# A nanobody on the strands, loop and helix of a DUF6894 protein

The starting design was a 123-residue nanobody modelled against a DUF6894 domain-containing protein from Brevundimonas.

Target sequence, possibly a single domain: MRYFFDTVDPSGARRDGVGVDCPSDNSARRLARKALGEMFSDSPNEGDETYKISVRDNAGATVFAGTLAYRQDLTSF

Starting nanobody: EVQLVESGGGLVKPGGSLRLSCAASGFTSSIKAMAWFRQAPGKEREFVSAIDFSFLPGYADSVKGRFTISRDNAKNSLYLQMNSLRAEDTAVYYCAALDGYHLSDDADEFDVWGQGTLVTVSS

Backbone model:
Amino acid sequence: MRYFFDTVDPSGARRDGVGVDCPSDNSARRLARKALGEMFSDSPNEGDETYKISVRDNAGATVFAGTLAYRQDLTSF
Amino acid sequence: EVQLVESGGGLVKPGGSLRLSCAASGFTSSIKAMAWFRQAPGKEREFVSAIDFSFLPGYADSVKGRFTISRDNAKNSLYLQMNSLRAEDTAVYYCAALDGYHLSDDADEFDVWGQGTLVTVSS
Repeated sequence: MRYFFDTVDPSGARRDGVGVDCPSDNSARRLARKALGEMFSDSPNEGDETYKISVRDNAGATVFAGTLAYRQDLTSF
Repeated sequence: EVQLVESGGGLVKPGGSLRLSCAASGFTSSIKAMAWFRQAPGKEREFVSAIDFSFLPGYADSVKGRFTISRDNAKNSLYLQMNSLRAEDTAVYYCAALDGYHLSDDADEFDVWGQGTLVTVSS
């Protein structure tokens, strides 16, 4: 089935108008989790950051919505 | 700045195969998603296939099942394997890149374009 991976990064929100063929909802969810981590790893890590992925199926239903938020906690060292 | 150079175009009979390559050079860290577009003589440029930052592929319906997009970050290269070629696949094929993590079929979102490679499918 085709799934659409919409993304949000610090530069803005992007809509996936193409889609990816995945064998199941669970397959699409795993890919979305992986992509969130890769977007964060690509970042220059300059302060607090938020990345989001929302996955829509072919009927327009959301099968995954995830947020990866990075904050550097202040601690005594 | 980023430069894209396509290669691998040529003349092929219907039912044949070709593999296109797109070599990226320069400031390639700005490249997140990439795509192939094509333009037949007298026609508007049309979307063929895209691959996002996570290497997830998407295809135009007209090429799905026949074409395969792939990417090799170690070589800064994008590929299009074209099988079961038809006369209507005849076009100049363009490689494009954008600084966004998503798949896109909107040519206006792509910041960098190659010069194109001609594919002719004829008896």

Numbering runs sequentially along each chain, without an antibody scheme. The nanobody's CDR2 loop lay against a target helix, while CDR3 stretched from that helix across the strands to a loop bearing target Val18. Binder Lys32, Asp61 and Lys64 formed salt bridges with target Asp42, Arg2 and Asp21, respectively.

All structures and outcomes came from comparing computer predictions, and none was measured. Each mutant was built from, and judged against, the best design so far, called the reference.

## CDR3 beside target Arg14

The first mutant was Pro57→Ala + Asp99→Phe + His102→Tyr. In CDR2, Pro57 grazed target Gly19 and Val20; in CDR3, Asp99 had no steady partner and His102 rested on target Arg14. Once mutated, the binder was predicted to grip far more loosely than the reference. It could not be placed reliably, and no single mutation could be blamed.

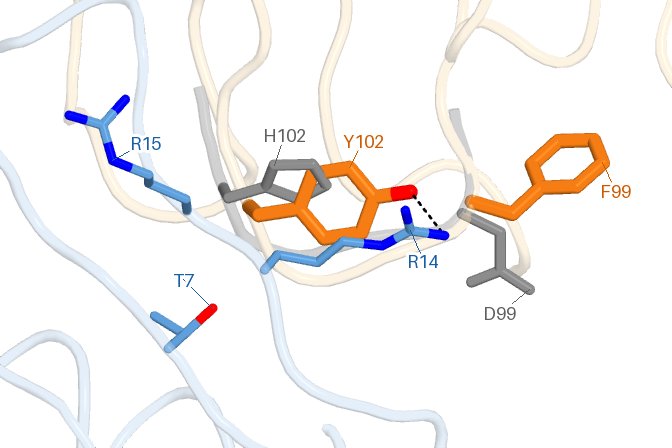
His102→Tyr and Asp99→Phe are shown with old side chains in gray, new ones in orange, and target Thr7, Arg14 and Arg15 in blue. The close-ups each come from a single predicted structure, whose polar contacts are dashed; some don't hold up in repeat predictions, and the text doesn't count them.

His102→Tyr alone enlarged the ring lying against target Arg14. The mutation severely compromised predicted affinity and left no dependable pose. Tyrosine may have fitted poorly with the loops as they then stood.

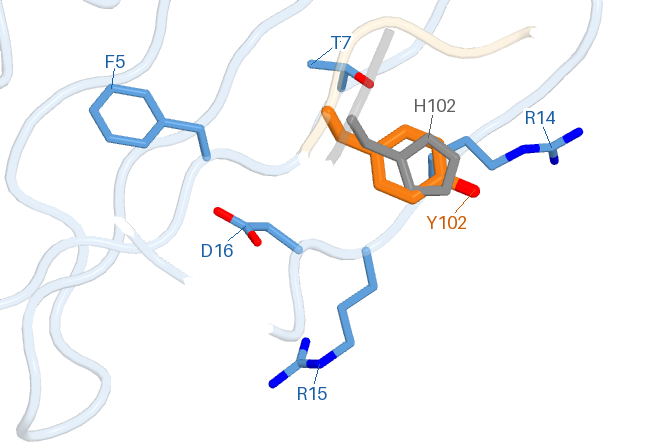
His102→Tyr is shown with target Phe5, Thr7, Arg14, Arg15 and Asp16.

His102→Tyr + Asp106→Asn paired that swap with removal of a CDR3 charge that had no steady target contact. Predicted association was strongly disfavored relative to the reference. The pose was uncertain, and the amide evidently did not compensate for the tyrosine.

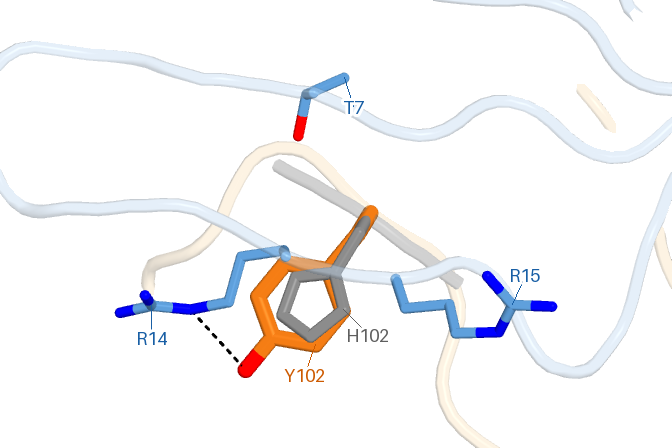
His102→Tyr appears with target Thr7, Arg14 and Arg15.

His102→Trp + Asp105→Phe put large aromatics at the positions touching target Arg14 and Val18. Modelled binding worsened sharply. Crowding was one possible cause, though no trustworthy pose emerged to show it.

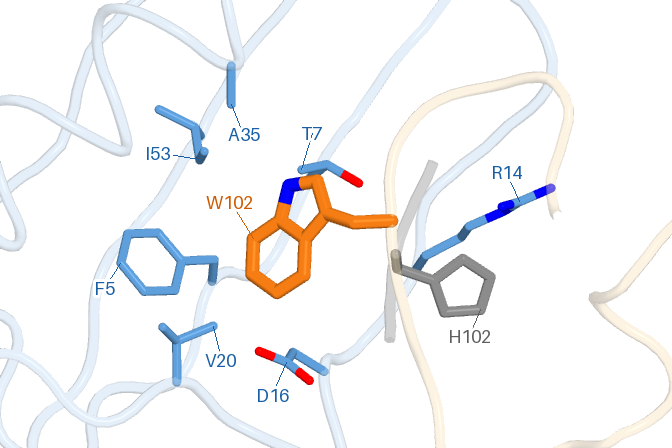
His102→Trp is drawn with target residues including Phe5, Thr7, Arg14 and Asp16.

## CDR2 and the hydrophobic patch

Leu56→Pro replaced the binder side chain nestled against target Phe5, Val20 and Leu31. With this change, the reference was predicted to be much the better binder. The mutant's placement was unclear, but proline probably lacked leucine's reach into this oily patch and may have distorted the loop.

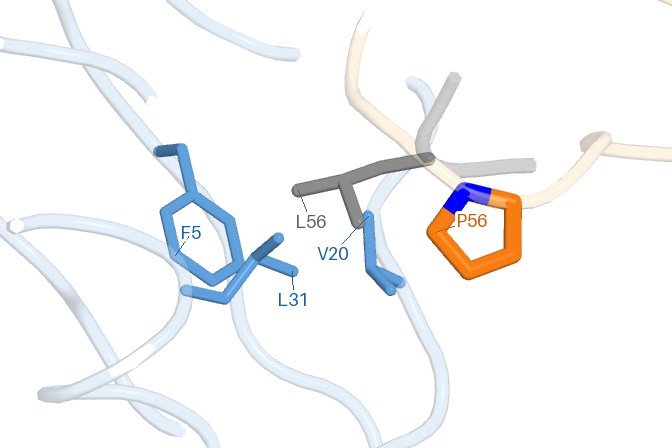
Leu56→Pro is shown with target Phe5, Val20 and Leu31.

Leu56→Tyr + Tyr59→Phe + Leu103→Val altered the same leucine, a tyrosine brushing target Arg2 and Val18, and a CDR3 leucine lying on target Asp16 and Val18. Incorporating them greatly reduced predicted affinity. New contacts could not be assigned, but resizing both leucines plausibly spoiled their packing.

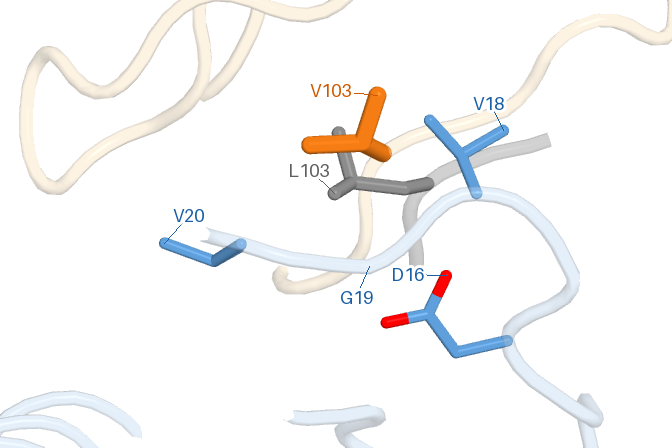
Leu103→Val appears with target Asp16, Val18, Gly19 and Val20.

Leu56→Ile + Pro57→Glu reshaped the side chain on the patch and put an acid near target Gly19 and Val20. Once both were made, the binder was expected to hold on far more loosely. It found no clear pose; either isoleucine's branching or a charge beside a nonpolar surface could have been responsible.

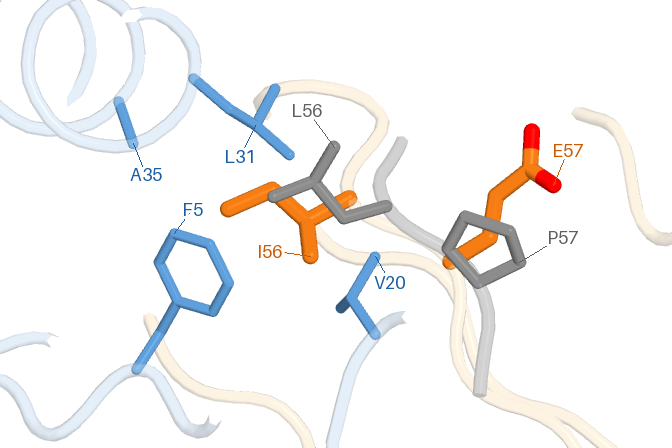
Leu56→Ile and Pro57→Glu are drawn with target Phe5, Val20, Leu31 and Ala35.

Pro57→Lys + Gly58→Lys replaced two compact residues that skimmed the target from Val18 to Val20. The mutations badly compromised computed affinity. No reliable pose resulted, perhaps because long, charged side chains did not suit this hydrophobic stretch.

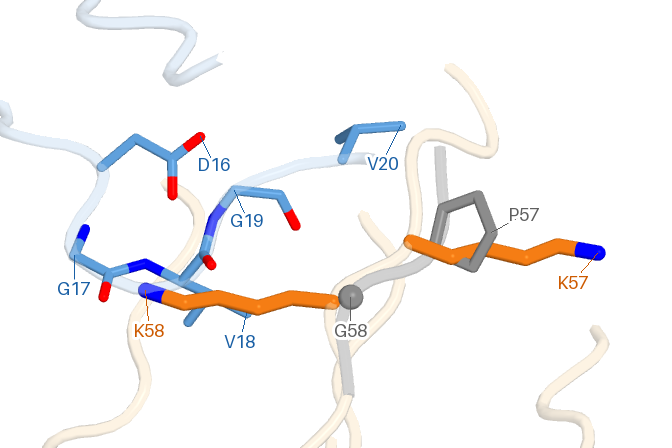
Pro57→Lys and Gly58→Lys are laid onto the earlier design's pose, with target Asp16 through Val20.

## Around binder Tyr101

Tyr101→Ile + Leu103→Gln + Asp105→Leu reworked CDR3. Tyr101 had touched target Asp9 and Met39 and hydrogen-bonded to Asp42, while the other two met target Val18. For this mutant, modelled association was heavily disfavored. Its contacts were unresolved, though isoleucine lacks tyrosine's hydroxyl and glutamine is a poorer partner for valine, so either might have contributed.

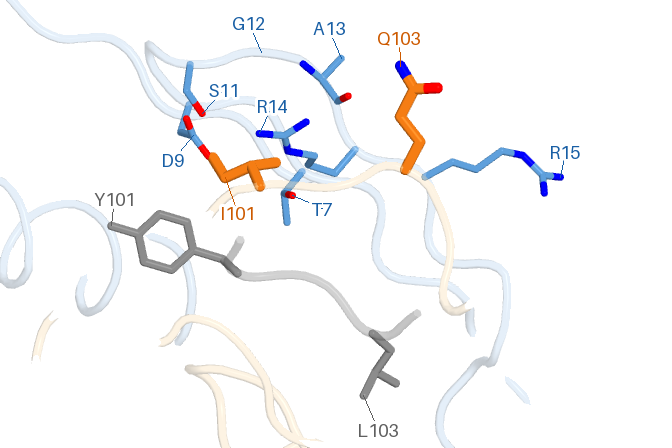
Leu103→Gln and Tyr101→Ile are laid onto the earlier design's pose, with target residues including Thr7, Asp9 and Arg14.

Ser54→Gly + Tyr101→Ile changed two residues hydrogen-bonded to the target helix, at Glu38 and Asp42 respectively. Predicted binding worsened greatly, with no convincing pose. Losing the tyrosine was again a suspect, but that mutation was never tested alone.

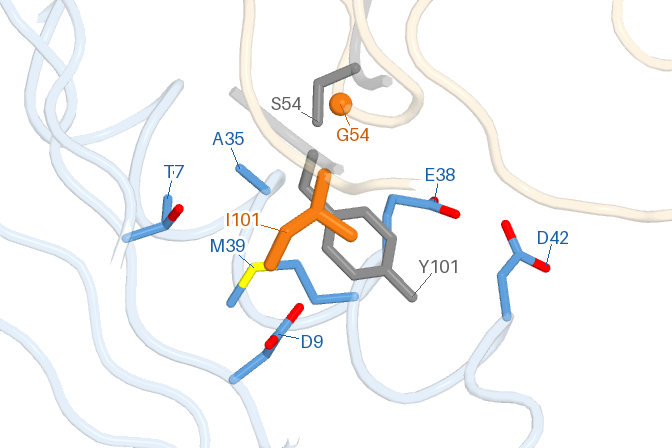
Tyr101→Ile and Ser54→Gly appear with target residues including Glu38, Met39 and Asp42.

## The rim of the interface

Pro57→Ala + Asp99→Phe + Asp106→Asn changed the proline skimming target Gly19 and Val20, plus two acids without steady partners. The reference was predicted to be outperformed, and this mutant took its place.

Ala57 still only grazed the target, and Phe99 and Asn106 made no lasting contact. Elsewhere, binder Phe53 traded target Asp42 for Ala35 and Met39, Asp105 gained target Gly17, and Leu103 lost target Asp16. More hydrophobic company for Phe53, or less negative charge near an acid-rich site, may have helped, but no single mutation could be credited.

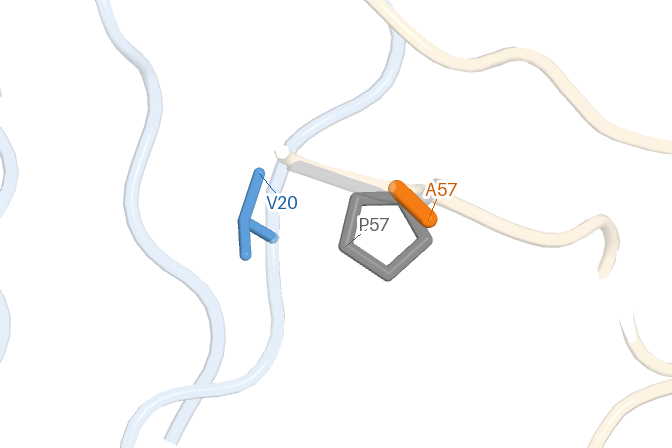
Pro57→Ala is shown with target Val20.

His102→Tyr was then made in the new reference, where the histidine still leaned on target Arg14. Incorporating it reduced expected affinity steeply. The pose was again unsettled, so the three retained mutations were apparently not enough to accommodate it.

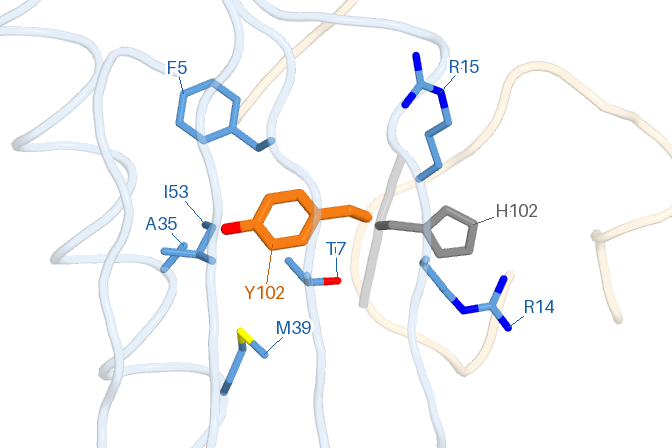
His102→Tyr is drawn with target residues including Thr7, Arg14, Arg15 and Met39.

## CDR2 against the helix

Ser54→Tyr enlarged a residue that now touched target Ala35 as well as hydrogen-bonding to Glu38. Once it was made, the binder was predicted to grip far less tightly. No firm pose emerged, and the ring may have been too bulky so near the helix.

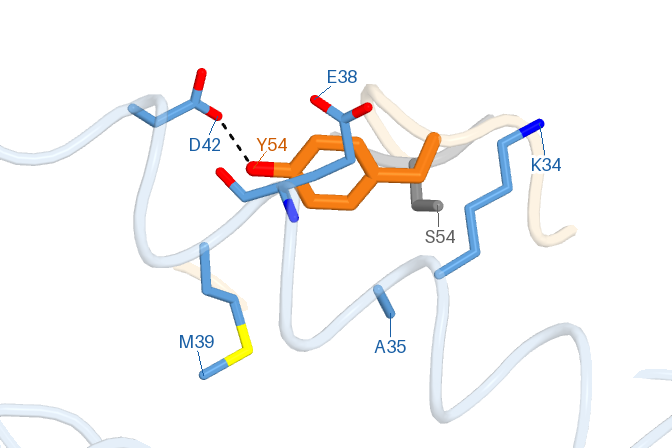
Ser54→Tyr appears with target Lys34, Ala35, Glu38, Met39 and Asp42.

Ser54→Asp put a short acid in the same spot beside target Ala35 and Glu38. The mutation greatly boosted predicted affinity and was carried forward.

Asp54 itself had no steady target contact, but its neighbor Phe55 now settled onto target Leu31, Lys34 and Ala35. Binder Tyr101 lost target Asp9, and Asp105 lost target Gly17. The acid may have turned away from the like-charged Glu38, shifting the loop and exchanging a hydrogen bond for broader aromatic packing.

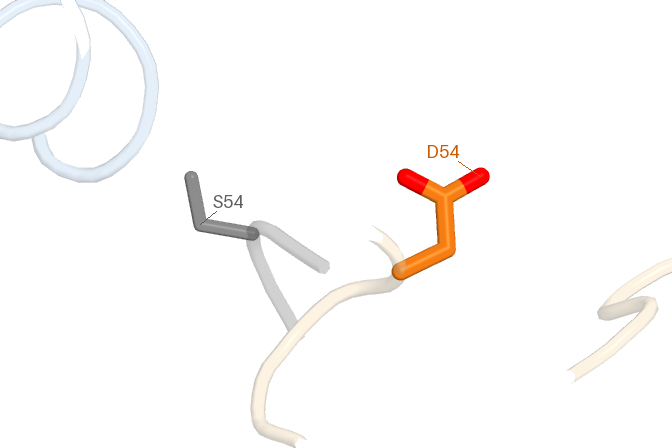
Ser54→Asp is shown with the old binder laid onto the new pose and no target residue close enough to draw.

## CDR3 along the target loop

His102→Tyr + Asp105→Asn + Asn106→Asp came next. His102 now hydrogen-bonded to the backbone of target Arg15 besides touching Arg14, Asp105 brushed target Gly17 and Val18, and Asn106 had no regular partner. Computed binding worsened markedly. Without a reliable pose, the contacts could not explain why.

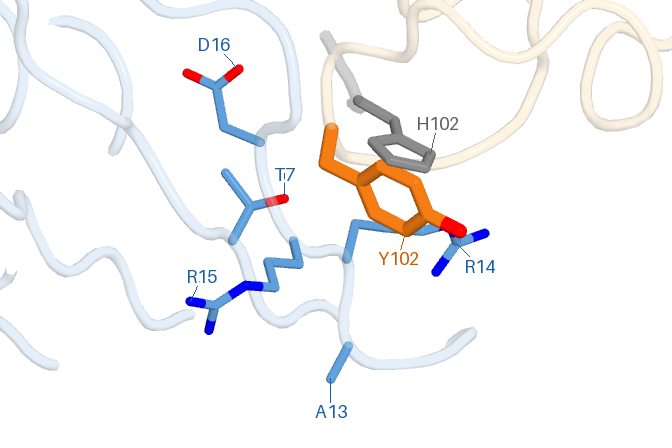
His102→Tyr is laid onto the earlier design's pose, with target Thr7 and Ala13 through Asp16.

Ala57→Leu + His102→Ile + Leu103→His changed the alanine near target Val20, that same histidine, and a leucine that lay on target Asp16 and Val18 and shared a backbone hydrogen bond with Gly17. Predicted association was far less favorable than for the reference. Placement was uncertain, but CDR3's close fit along the target backbone may have been disrupted.

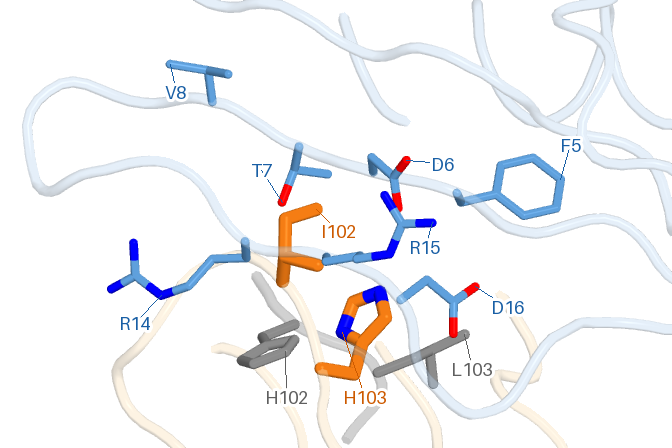
His102→Ile and Leu103→His are laid onto the earlier design's pose, with target residues including Thr7, Arg14, Arg15 and Asp16.

Asp52→Leu + His102→Tyr replaced a CDR2 acid with no steady contact and the histidine on target Arg14 and Arg15. With both in place, the reference was predicted to be outdone, and the pair was kept.

Tyr102 rested on target Arg14 without the hydrogen bond to Arg15, binder Tyr101 regained target Asp9, and Leu52 found no steady partner. Every earlier mutant containing Tyr102 had fared badly, so its effect apparently depended on context. Removing an acid near binder Asp54 may have steadied CDR2, but the contacts did not explain the reversal, and Leu52 was never tested alone.

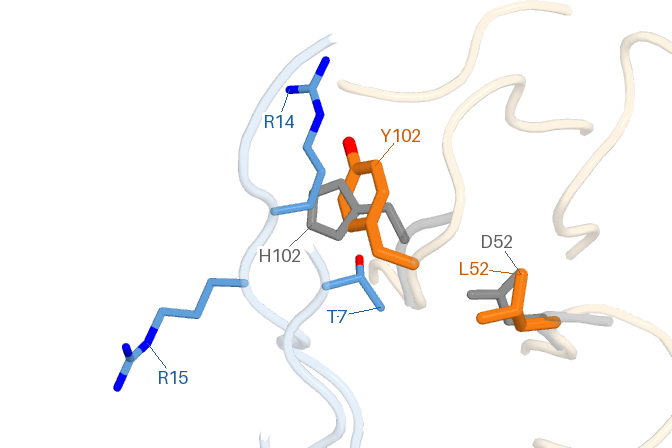
His102→Tyr and Asp52→Leu are drawn with target Thr7, Arg14 and Arg15.

Asp105→Ile made a side chain lying on target Val18 hydrophobic. Incorporating it left predicted affinity about the same, and the reference stayed. Ile105 still met Val18, and binder Lys32 added packing against target Asp42. The extra nonpolar surface seemed to offer little.

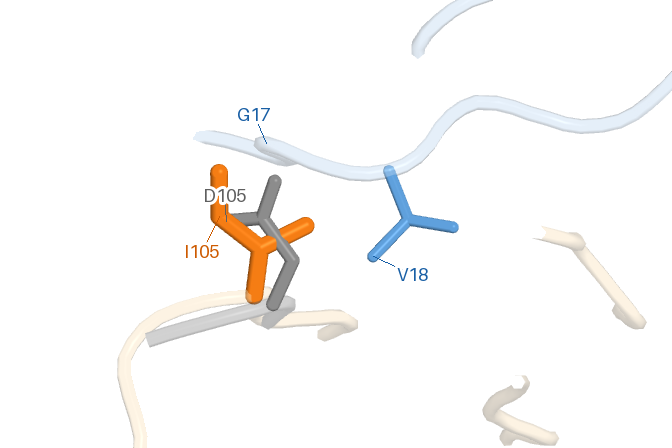
Asp105→Ile is shown with target Gly17 and Val18.

Asp105→Asn instead put a neutral amide against target Val18. Once it was made, the binder was expected to grip about as tightly as the reference, which was retained. Asn105 kept that contact and hydrogen-bonded to the backbone of target Gly17, perhaps merely replacing a bond to water.

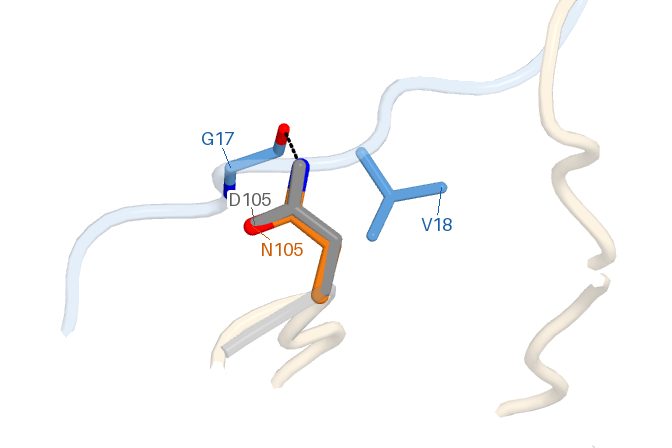
Asp105→Asn is shown with target Gly17 and Val18.

## The whole interface

The best design carried Asp52→Leu + Ser54→Asp + Pro57→Ala + Asp99→Phe + His102→Tyr + Asp106→Asn. It had a confidently modelled interface and was predicted to bind far better than the start.

Final sequence: EVQLVESGGGLVKPGGSLRLSCAASGFTSSIKAMAWFRQAPGKEREFVSAILFDFLAGYADSVKGRFTISRDNAKNSLYLQMNSLRAEDTAVYYCAALFGYYLSDNADEFDVWGQGTLVTVSS

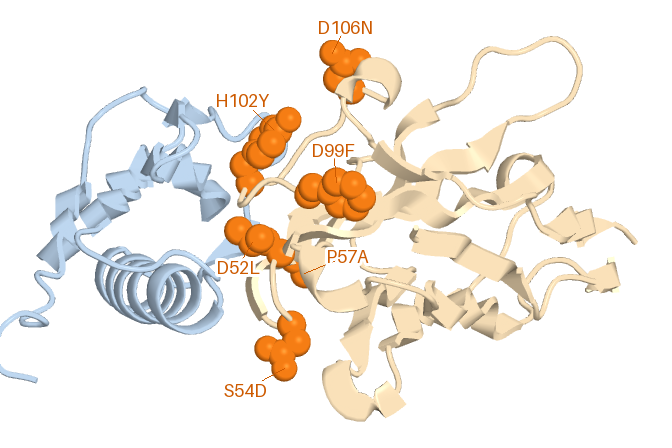
The final complex is shown with the target in pale blue, the binder in pale orange, and side chains that differ from the start as orange spheres.

The predictions favored aromatic rings at binder positions 53 and 55 against the target helix, and leucine at 56 on target Phe5, Val20 and Leu31. In CDR3, the favored design had Tyr101 hydrogen-bonding to target Asp42, Leu103 along the target loop, and a ring at 102 on target Arg14, histidine or tyrosine depending on the surrounding sequence. Binder Phe47 on target Val18 and the original salt bridges persisted, but were never varied.

Beside those contacts, the predictions preferred aspartate at binder position 54 and accepted aspartate, asparagine or isoleucine at 105. They argued against tyrosine at 54 and proline at 56. Less directly, from combined mutations, they discouraged charges at 57 and 58 and other replacements of Leu56, Tyr101 or Leu103. Overall, they favored keeping those anchors and tuning nearby residues that scarcely touched the target.